# Shaping a nanobody against a GntR family regulator

A glutamate on one helix gives this binding site a negative charge amid leucines, serines and aromatic rings. It belongs to the target, a GntR family transcriptional regulator from Acidobacteriaceae, whose sequence here may cover just one domain.

Target sequence: MTHSLNKRKETVAIDCTMDRESFVPLYLQIKSWLLSKIEAGQLSQGDVIPSETQFTSALRVSRGTVRQALFELRLEGYLVRKKGLGTFIGLSDSNMLRDSRC

Starting nanobody: QVQLQQSGGGLVQAGGSLRLSCAASGRTSGIGTTGWFRQAPGKEREFVGGISLIGGSTTYADSVRGRFTISRDDAKATVYLQMNSLKPEDTAVYYCATSYFSRVGRLTGLYHIWGQGTQVTVSS

Predicted structure:
């Protein structure tokens, strides 16, 4: 039985598929996917999110598309950027009660 | 672009009923969900309920389950919030909002277009 090693802090796997036939911009699709992970409790306060490179590689989207999604989520109070360390879930007070639902 | 026009708010006695409307115009074929939120004075905006326009499923906050019902009229691109058994604590500005995705979510960030808000006041 594995025990302590299964507690490694890793980000979620990027398990979404981009719908390129939709009129919905790809950056909104990325935002929605991340918000769904927060809502489902798969990403919680202080967790690291996938890197820009992980997003571009997994989804085959431009870095600009990923940056726009992450920038908007930061402005909306869902993410914080820690220089040299990456981007983390950083819920503002107005968002804290939402991340444990669903 | 989609625009949302709300109507149906007002003053009502406790125990009464009210129906809010959220009419969508513009490029409505891409709307996947409509959600209802409310914001009482001094409080954060909170989820009330939502409907998936793809499958018709509804979801409600526990505080309104059994009292509020969401329905739709696809021909008018309108979603309704029927509020029954109203209580003074239901007093708030009510907002409808839409998302392009078909899953009803509770986080405000999942919704891209918002209505202007309508006041509901429930007197004791």
């Amino acid at each position: 039985m594995t025990h302590s090693l299964n507690k490694r802090k890793e980000t979620v796997a990027i398990d979404c598929t981009m719908d390129r036939e939709s009129f919905v911009p790809l950056y909104l699709q990325i935002k929605s996917w991340l918000l769904s992970k927060i809502e489902a409790g798969q990403l919680s306060q202080g967790d690291v999110i996938p890197s820009e490179t992980q997003f571009t590689s997994a989804l085959r989207v431009s870095r600009g598309t990923v940056r726009q999604a992450l920038f908007e989520l930061r402005l909306e109070g869902y993410l914080v950027r820690k220089k040299g360390l990456g981007t983390f879930i950083g819920l503002s007070d107005s968002n804290m009660l939402r991340d444990s639902r669903c | 672009q989609v625009q949302l026009q709300q109507s149906g708010g007002g003053l009502v006695q406790a125990g009464g009923s009210l129906r809010l409307s959220c009419a969508a115009s513009g490029r409505t074929s891409g709307i996947g969900t409509t959600g209802w939120f409310r914001q009482a004075p001094g409080k954060e905006r909170e989820f009330v309920g939502g409907i998936s326009l793809i499958g018709g499923s509804t979801t409600y906050a526990d505080s309104v389950r059994g009292r509020f019902t969401i329905s739709r009229d696809d021909a008018k691109a309108t979603v309704y919030l029927q509020m029954n058994s109203l209580k003074p604590e239901d007093t708030a500005v009510y907002y409808c909002a839409t998302s392009y995705f078909s899953r009803v979510g509770r986080l405000t960030g999942l919704y891209h277009i918002w209505g202007q808000g309508t006041q509901v006041t429930v007197s004791s």

Every structure and outcome below is a computational prediction, and none is measured. Residues are numbered sequentially along each chain, with no antibody numbering scheme.

The glutamate is the target's E39. At the start, the binder's CDR3 loop reaches it through R103, R106 and L107, while Y100 and F101 rest near the target's V24. Each round makes one or more swaps in the binder and is compared with the running best.

## Round 1: G30S/S52N/G55D

Does the G30S/S52N/G55D variant weaken or strengthen the predicted association with the target?

Result: It strengthens it in the model and becomes the running best. In CDR1, G30 only grazes the target's F23, whereas S30 packs against it. CDR2 positions 52 and 55 make no lasting contact before or after, and the binder's L110 loses the target's S32. The added packing may help, but no swap is tested alone.

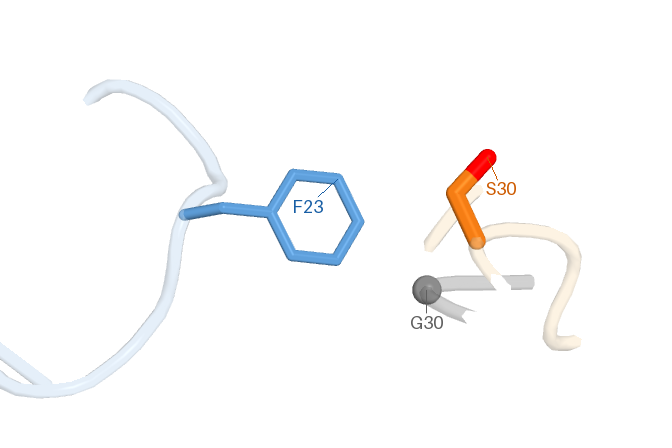
G30S beside the target's F23, with the old side chain gray, the new one orange and target residues blue. Dashes in these pictures mark polar contacts in a single prediction; the text follows the consensus of the predictions, so the two can differ.

## Round 2: R103V

Is predicted binding lower or higher after R103V?

Result: Much higher, and V103 is carried forward. This CDR3 position trades a salt bridge with the target's E39 for packing against the target's S36. The binder's R27 gains contact with F23 and its L110 with E39, while L107 loses L35. A compact valine may let the loop settle against the helix better than a long, flexible arginine does, outweighing an exposed salt bridge.

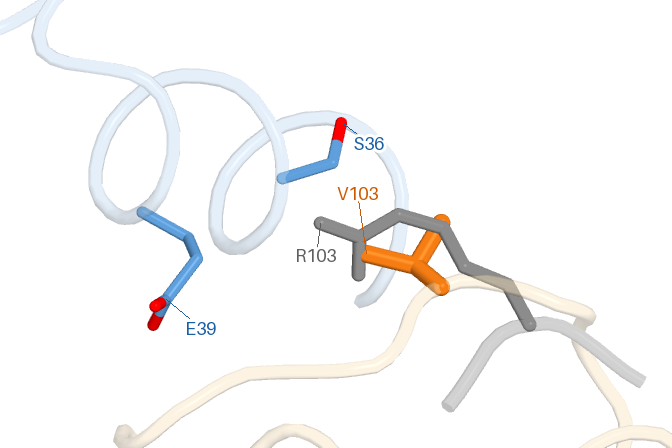
R103V with the target's S36 and E39.

## Round 3: I54S

Is I54S tolerated without loss of predicted affinity?

Result: Yes, with computed affinity essentially unchanged, so the running best keeps I54. Neither residue holds a steady target contact from this CDR2 position, which probably explains why a small polar side chain can replace a hydrophobic one.

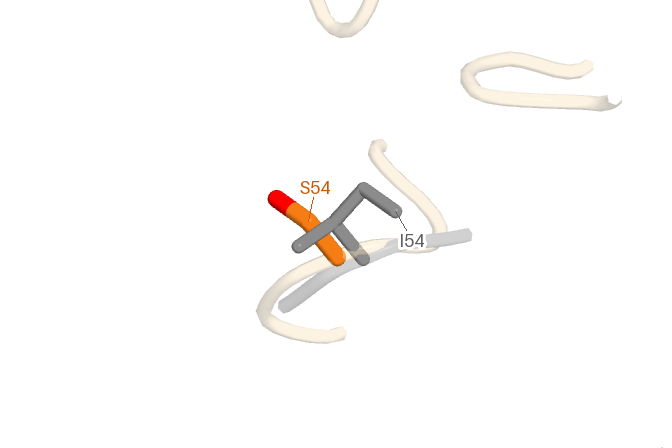
I54S, with no target residue near enough to draw.

## Round 4: L107F

Does L107F weaken or strengthen the modelled association?

Result: It weakens it greatly and is dropped. In the running best, L107 of CDR3 nestles among the target's I38, E39, Y78 and L97, and forms a backbone hydrogen bond to E39. With F107, the binder cannot be placed reliably. Both side chains are hydrophobic, so shape is the likely issue: a rigid ring may not fit where branched leucine does.

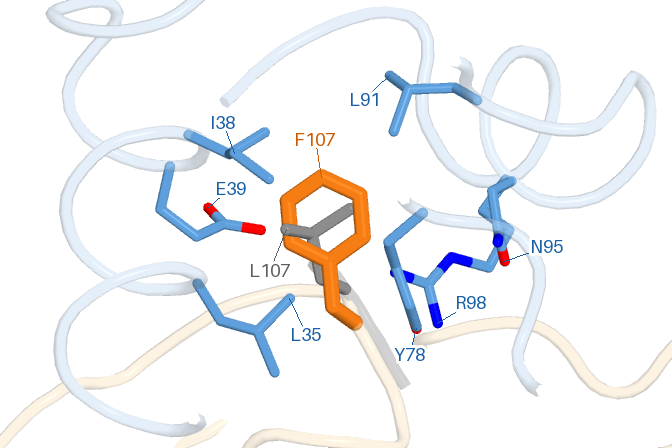
L107F among the target's L35, I38, E39 and Y78.

## Round 5: G109F

Is computed binding lower or higher after G109F?

Result: Far lower, so G109 stays. This CDR3 glycine makes a backbone hydrogen bond to the target's Y78, and the variant has no dependable bound structure. Such a close backbone approach may leave no room for a large side chain.

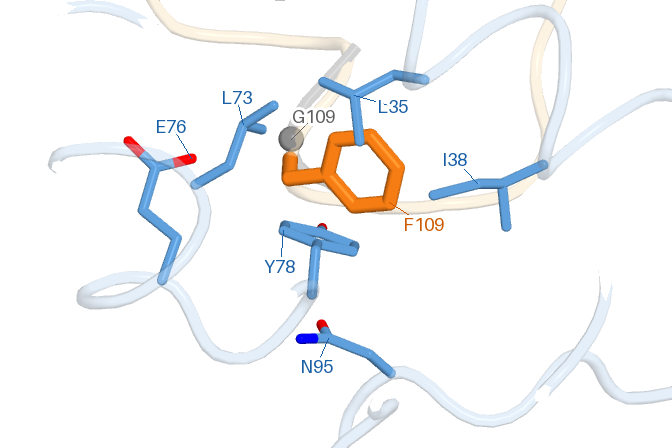
G109F overlaid on the earlier pose, near the target's L35, I38 and Y78.

## Round 6: S30R/G105L/T108P

Is S30R/G105L/T108P tolerated without loss of predicted affinity?

Result: No, much of the predicted affinity is lost, and the swaps are discarded. Beforehand, S30 packs against the target's F23, while in CDR3 G105 brushes E39 and T108 brushes Y78 and N95. Afterwards, the binder's position is uncertain. Leucine and proline could both restrict the loop's shape, but the three effects cannot be separated.

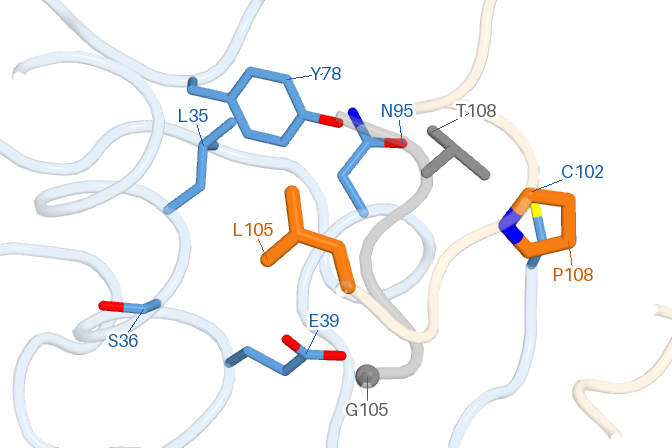
G105L and T108P near the target's E39, Y78 and N95.

## Round 7: G32K

Does G32K weaken or strengthen the predicted association?

Result: It does neither in the model, and the running best stands. Position 32 of the binder's CDR1 has no stable target contact as glycine or lysine, so the new charge apparently finds no partner.

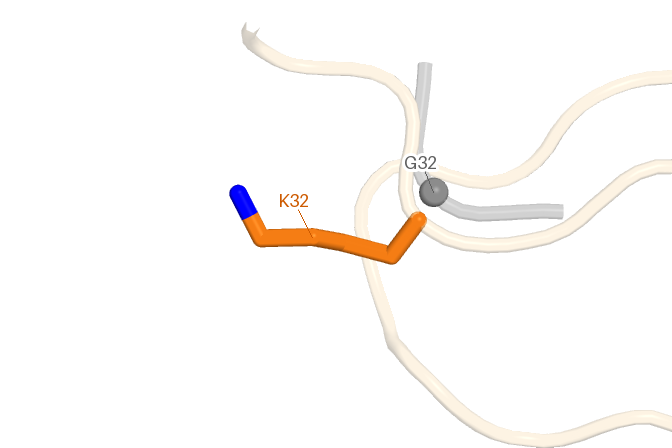
G32K, with no target residue within drawing range.

## Round 8: G32K/T108G/H112N

Is modelled binding lower or higher after G32K/T108G/H112N?

Result: Higher, and all three swaps join the running best. K32 again stays clear of the target. T108 skims the target's Y78 and N95, and G108 skims only Y78. In CDR3, H112 packs against the target's L28, whereas N112 hardly reaches it and the binder's F101 gains that contact.

Since G32K alone changes little, the CDR3 swaps are the likelier source of the gain. Smaller residues may give the loop room to settle, though neither can be credited individually.

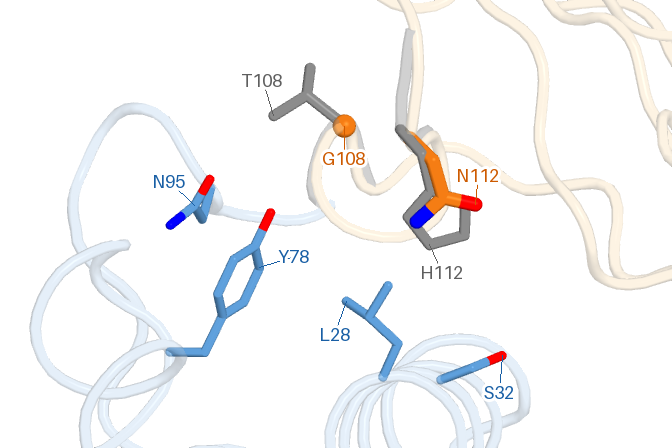
H112N and T108G with the target's L28, S32, Y78 and N95.

## Round 9: Y100W/R106K/L107W

Is Y100W/R106K/L107W tolerated without loss of computed affinity?

Result: No, predicted affinity falls sharply, and the variant is set aside. In the running best, Y100 lies against the target's F23 and V24. R106 packs against L97 and holds E39 through both a salt bridge and a backbone hydrogen bond, with L107 alongside. The variant yields no trustworthy complex. Lysine keeps the charge, but tryptophan at 107 may repeat the poor fit suspected for phenylalanine.

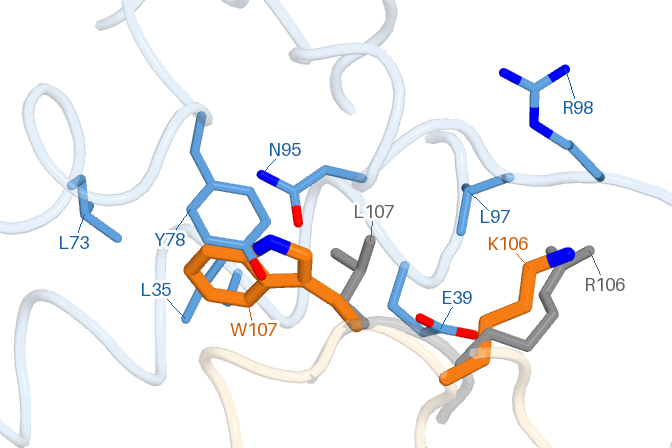
L107W and R106K overlaid on the earlier pose, by the target's E39, Y78 and L97.

## Round 10: Y100F/R106N/G109Y

Does Y100F/R106N/G109Y weaken or strengthen the predicted association?

Result: It weakens it severely in the model and is not kept. No reliable binding geometry emerges. F100 retains a ring for the target's F23 and V24, but N106 lacks the charge that pairs with E39, and Y109 adds bulk where glycine bonds to Y78. Given round 5, that bulk alone might suffice.

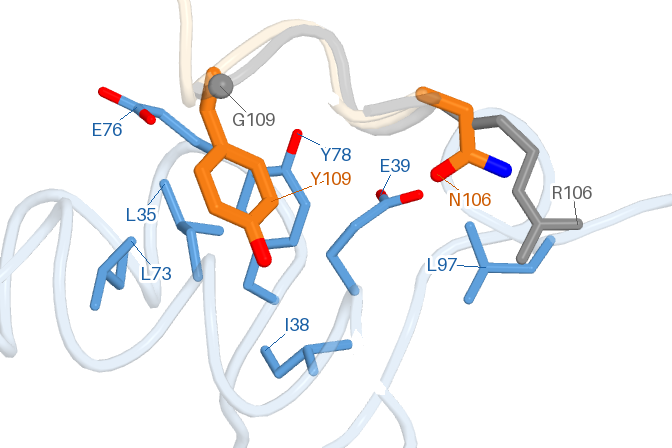
G109Y and R106N overlaid on the earlier pose, near the target's E39, Y78 and L97.

## Round 11: Y100P/G105Y/L107A

Is predicted binding lower or higher after Y100P/G105Y/L107A?

Result: Much lower, and the running best is retained. The swaps remove the ring against the target's F23 and V24, enlarge the glycine beside E39, and shorten the leucine that reaches I38, Y78 and L97. Any of these could explain why the model no longer docks the binder with confidence.

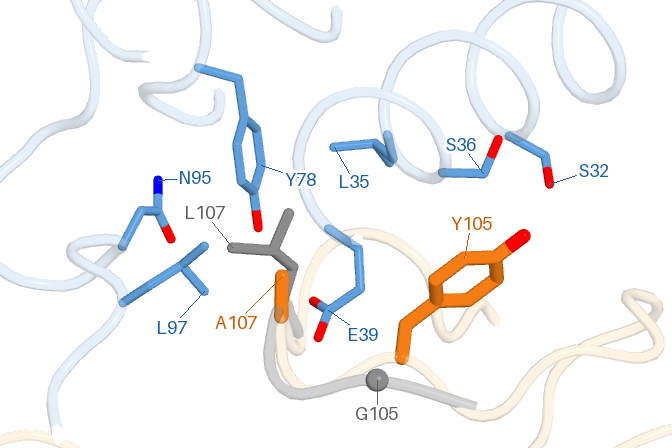
L107A and G105Y overlaid on the earlier pose, with the target's L35, E39, Y78 and L97.

## Round 12: S30M/Y100S/L110E

Is S30M/Y100S/L110E tolerated without loss of modelled affinity?

Result: No, the predicted loss is large, and none of the swaps is adopted. S30 and Y100 both contact the target's F23, and L110 of CDR3 rests on its L35 and E39. The variant has no convincing bound arrangement. E110 could be repelled by E39, and S100 gives up an aromatic surface, but neither effect is isolated.

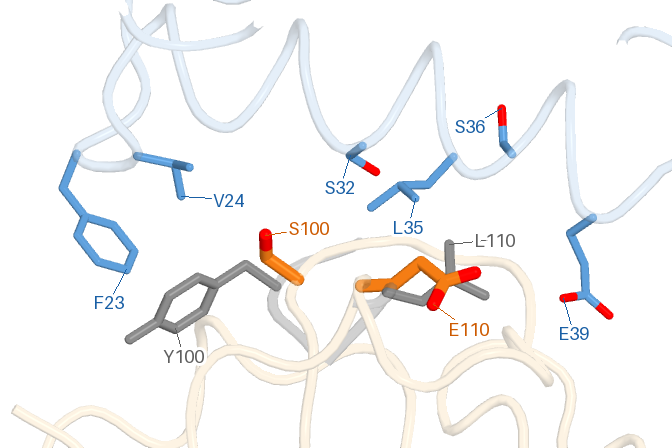
L110E and Y100S overlaid on the earlier pose, by the target's F23, V24, L35 and E39.

## Round 13: R27V/G109M/L110Y

Does R27V/G109M/L110Y weaken or strengthen the computed association?

Result: It weakens it greatly and is left behind. The original residues meet the target at F23 (R27 of CDR1), Y78 (G109), and L35 and E39 (L110). With their replacements, the binder's placement is unresolved. Crowding at 109 would agree with earlier rounds, although the other swaps may contribute.

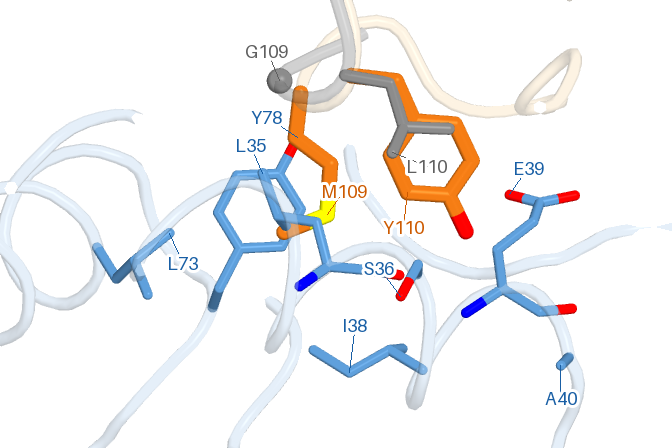
L110Y and G109M overlaid on the earlier pose, near the target's L35, E39 and Y78.

## Round 14: Y100S/F101W/V103A

Is modelled binding lower or higher after Y100S/F101W/V103A?

Result: Far lower, so the running best is unchanged. Y100 covers the target's F23 and V24, F101 spans V24, L28, Q29 and S32, and V103 meets S36. The variant gives no credible pose. Shrinking two of these side chains while enlarging the third may spoil their joint fit.

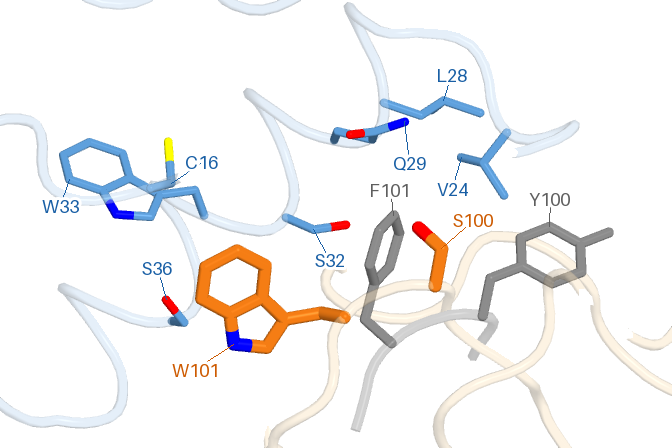
F101W and Y100S with the target's V24, L28, Q29 and S32.

## Round 15: G105N

Is G105N tolerated without loss of predicted affinity?

Result: No, computed affinity drops steeply, and G105 stays. The glycine only brushes the target's E39, yet asparagine leaves the complex poorly defined. That faint contact does not explain the loss. The loop may need a backbone shape or tight clearance that glycine allows, which would also fit the variants carrying leucine or tyrosine here.

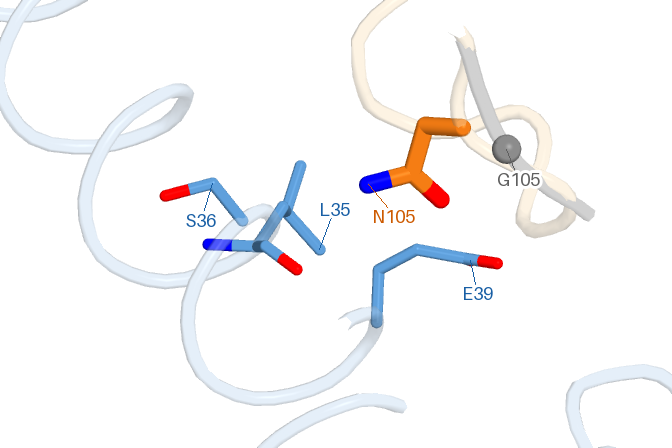
G105N overlaid on the earlier pose, beside the target's L35, S36 and E39.

## Round 16: F101L

Does F101L weaken or strengthen the predicted association?

Result: It weakens it markedly in the model, so F101 is kept. Phenylalanine packs against the target's V24, L28, Q29 and S32, while leucine retains only S32. The binder's V103 also loses S36. The broad ring seems to cover this surface and support the neighbouring loop as leucine cannot.

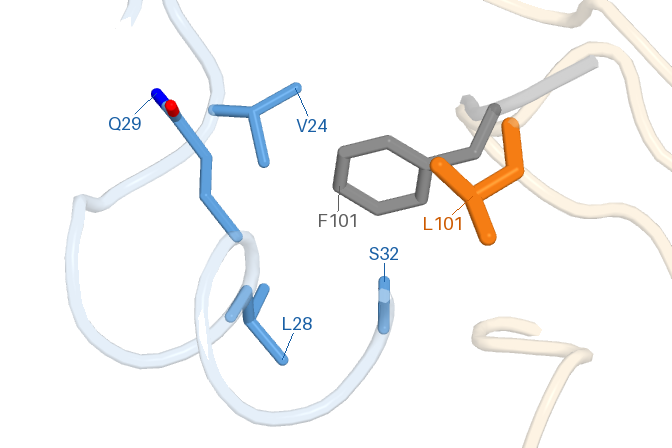
F101L against the target's V24, L28, Q29 and S32.

## The overall best design

The best design comes from round 8 and carries G30S/G32K/S52N/G55D/R103V/T108G/H112N. Its interface is modelled with confidence, and it is predicted to bind far better than the starting nanobody.

Final nanobody: QVQLQQSGGGLVQAGGSLRLSCAASGRTSSIKTTGWFRQAPGKEREFVGGINLIDGSTTYADSVRGRFTISRDDAKATVYLQMNSLKPEDTAVYYCATSYFSVVGRLGGLYNIWGQGTQVTVSS

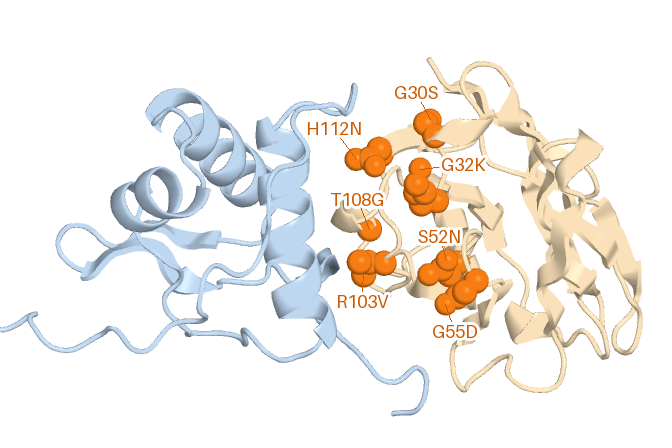
The whole final complex, with the target pale blue, the binder pale orange and the side chains that differ from the start as orange spheres.

## What this target wants from a binder

The predictions favor a closely fitted CDR3. Single swaps support phenylalanine at 101 across the target's V24, L28, Q29 and S32, compact valine at 103 against S36, and leucine at 107 among I38, E39, Y78 and L97. They also favor glycine at 105 and at 109, where the backbone bonds to Y78.

The modelled interface also uses the binder's aromatic Y100 on F23 and V24, positively charged R106 at E39, and hydrophobic L110 on L35 and E39, with R27 and S30 beside F23. These positions change only in combinations, so their individual needs are less certain. In the framework, E44 touches the target's S94, and D62 lies near the like-charged D99, a possible repulsion that remains untested.

The predictions argue against side chains on the glycines at 105 and 109, a ring at 107, leucine at 101, and keeping arginine at 103 merely for its salt bridge. Binder positions 32 and 54, which lack steady target contact, appear more forgiving.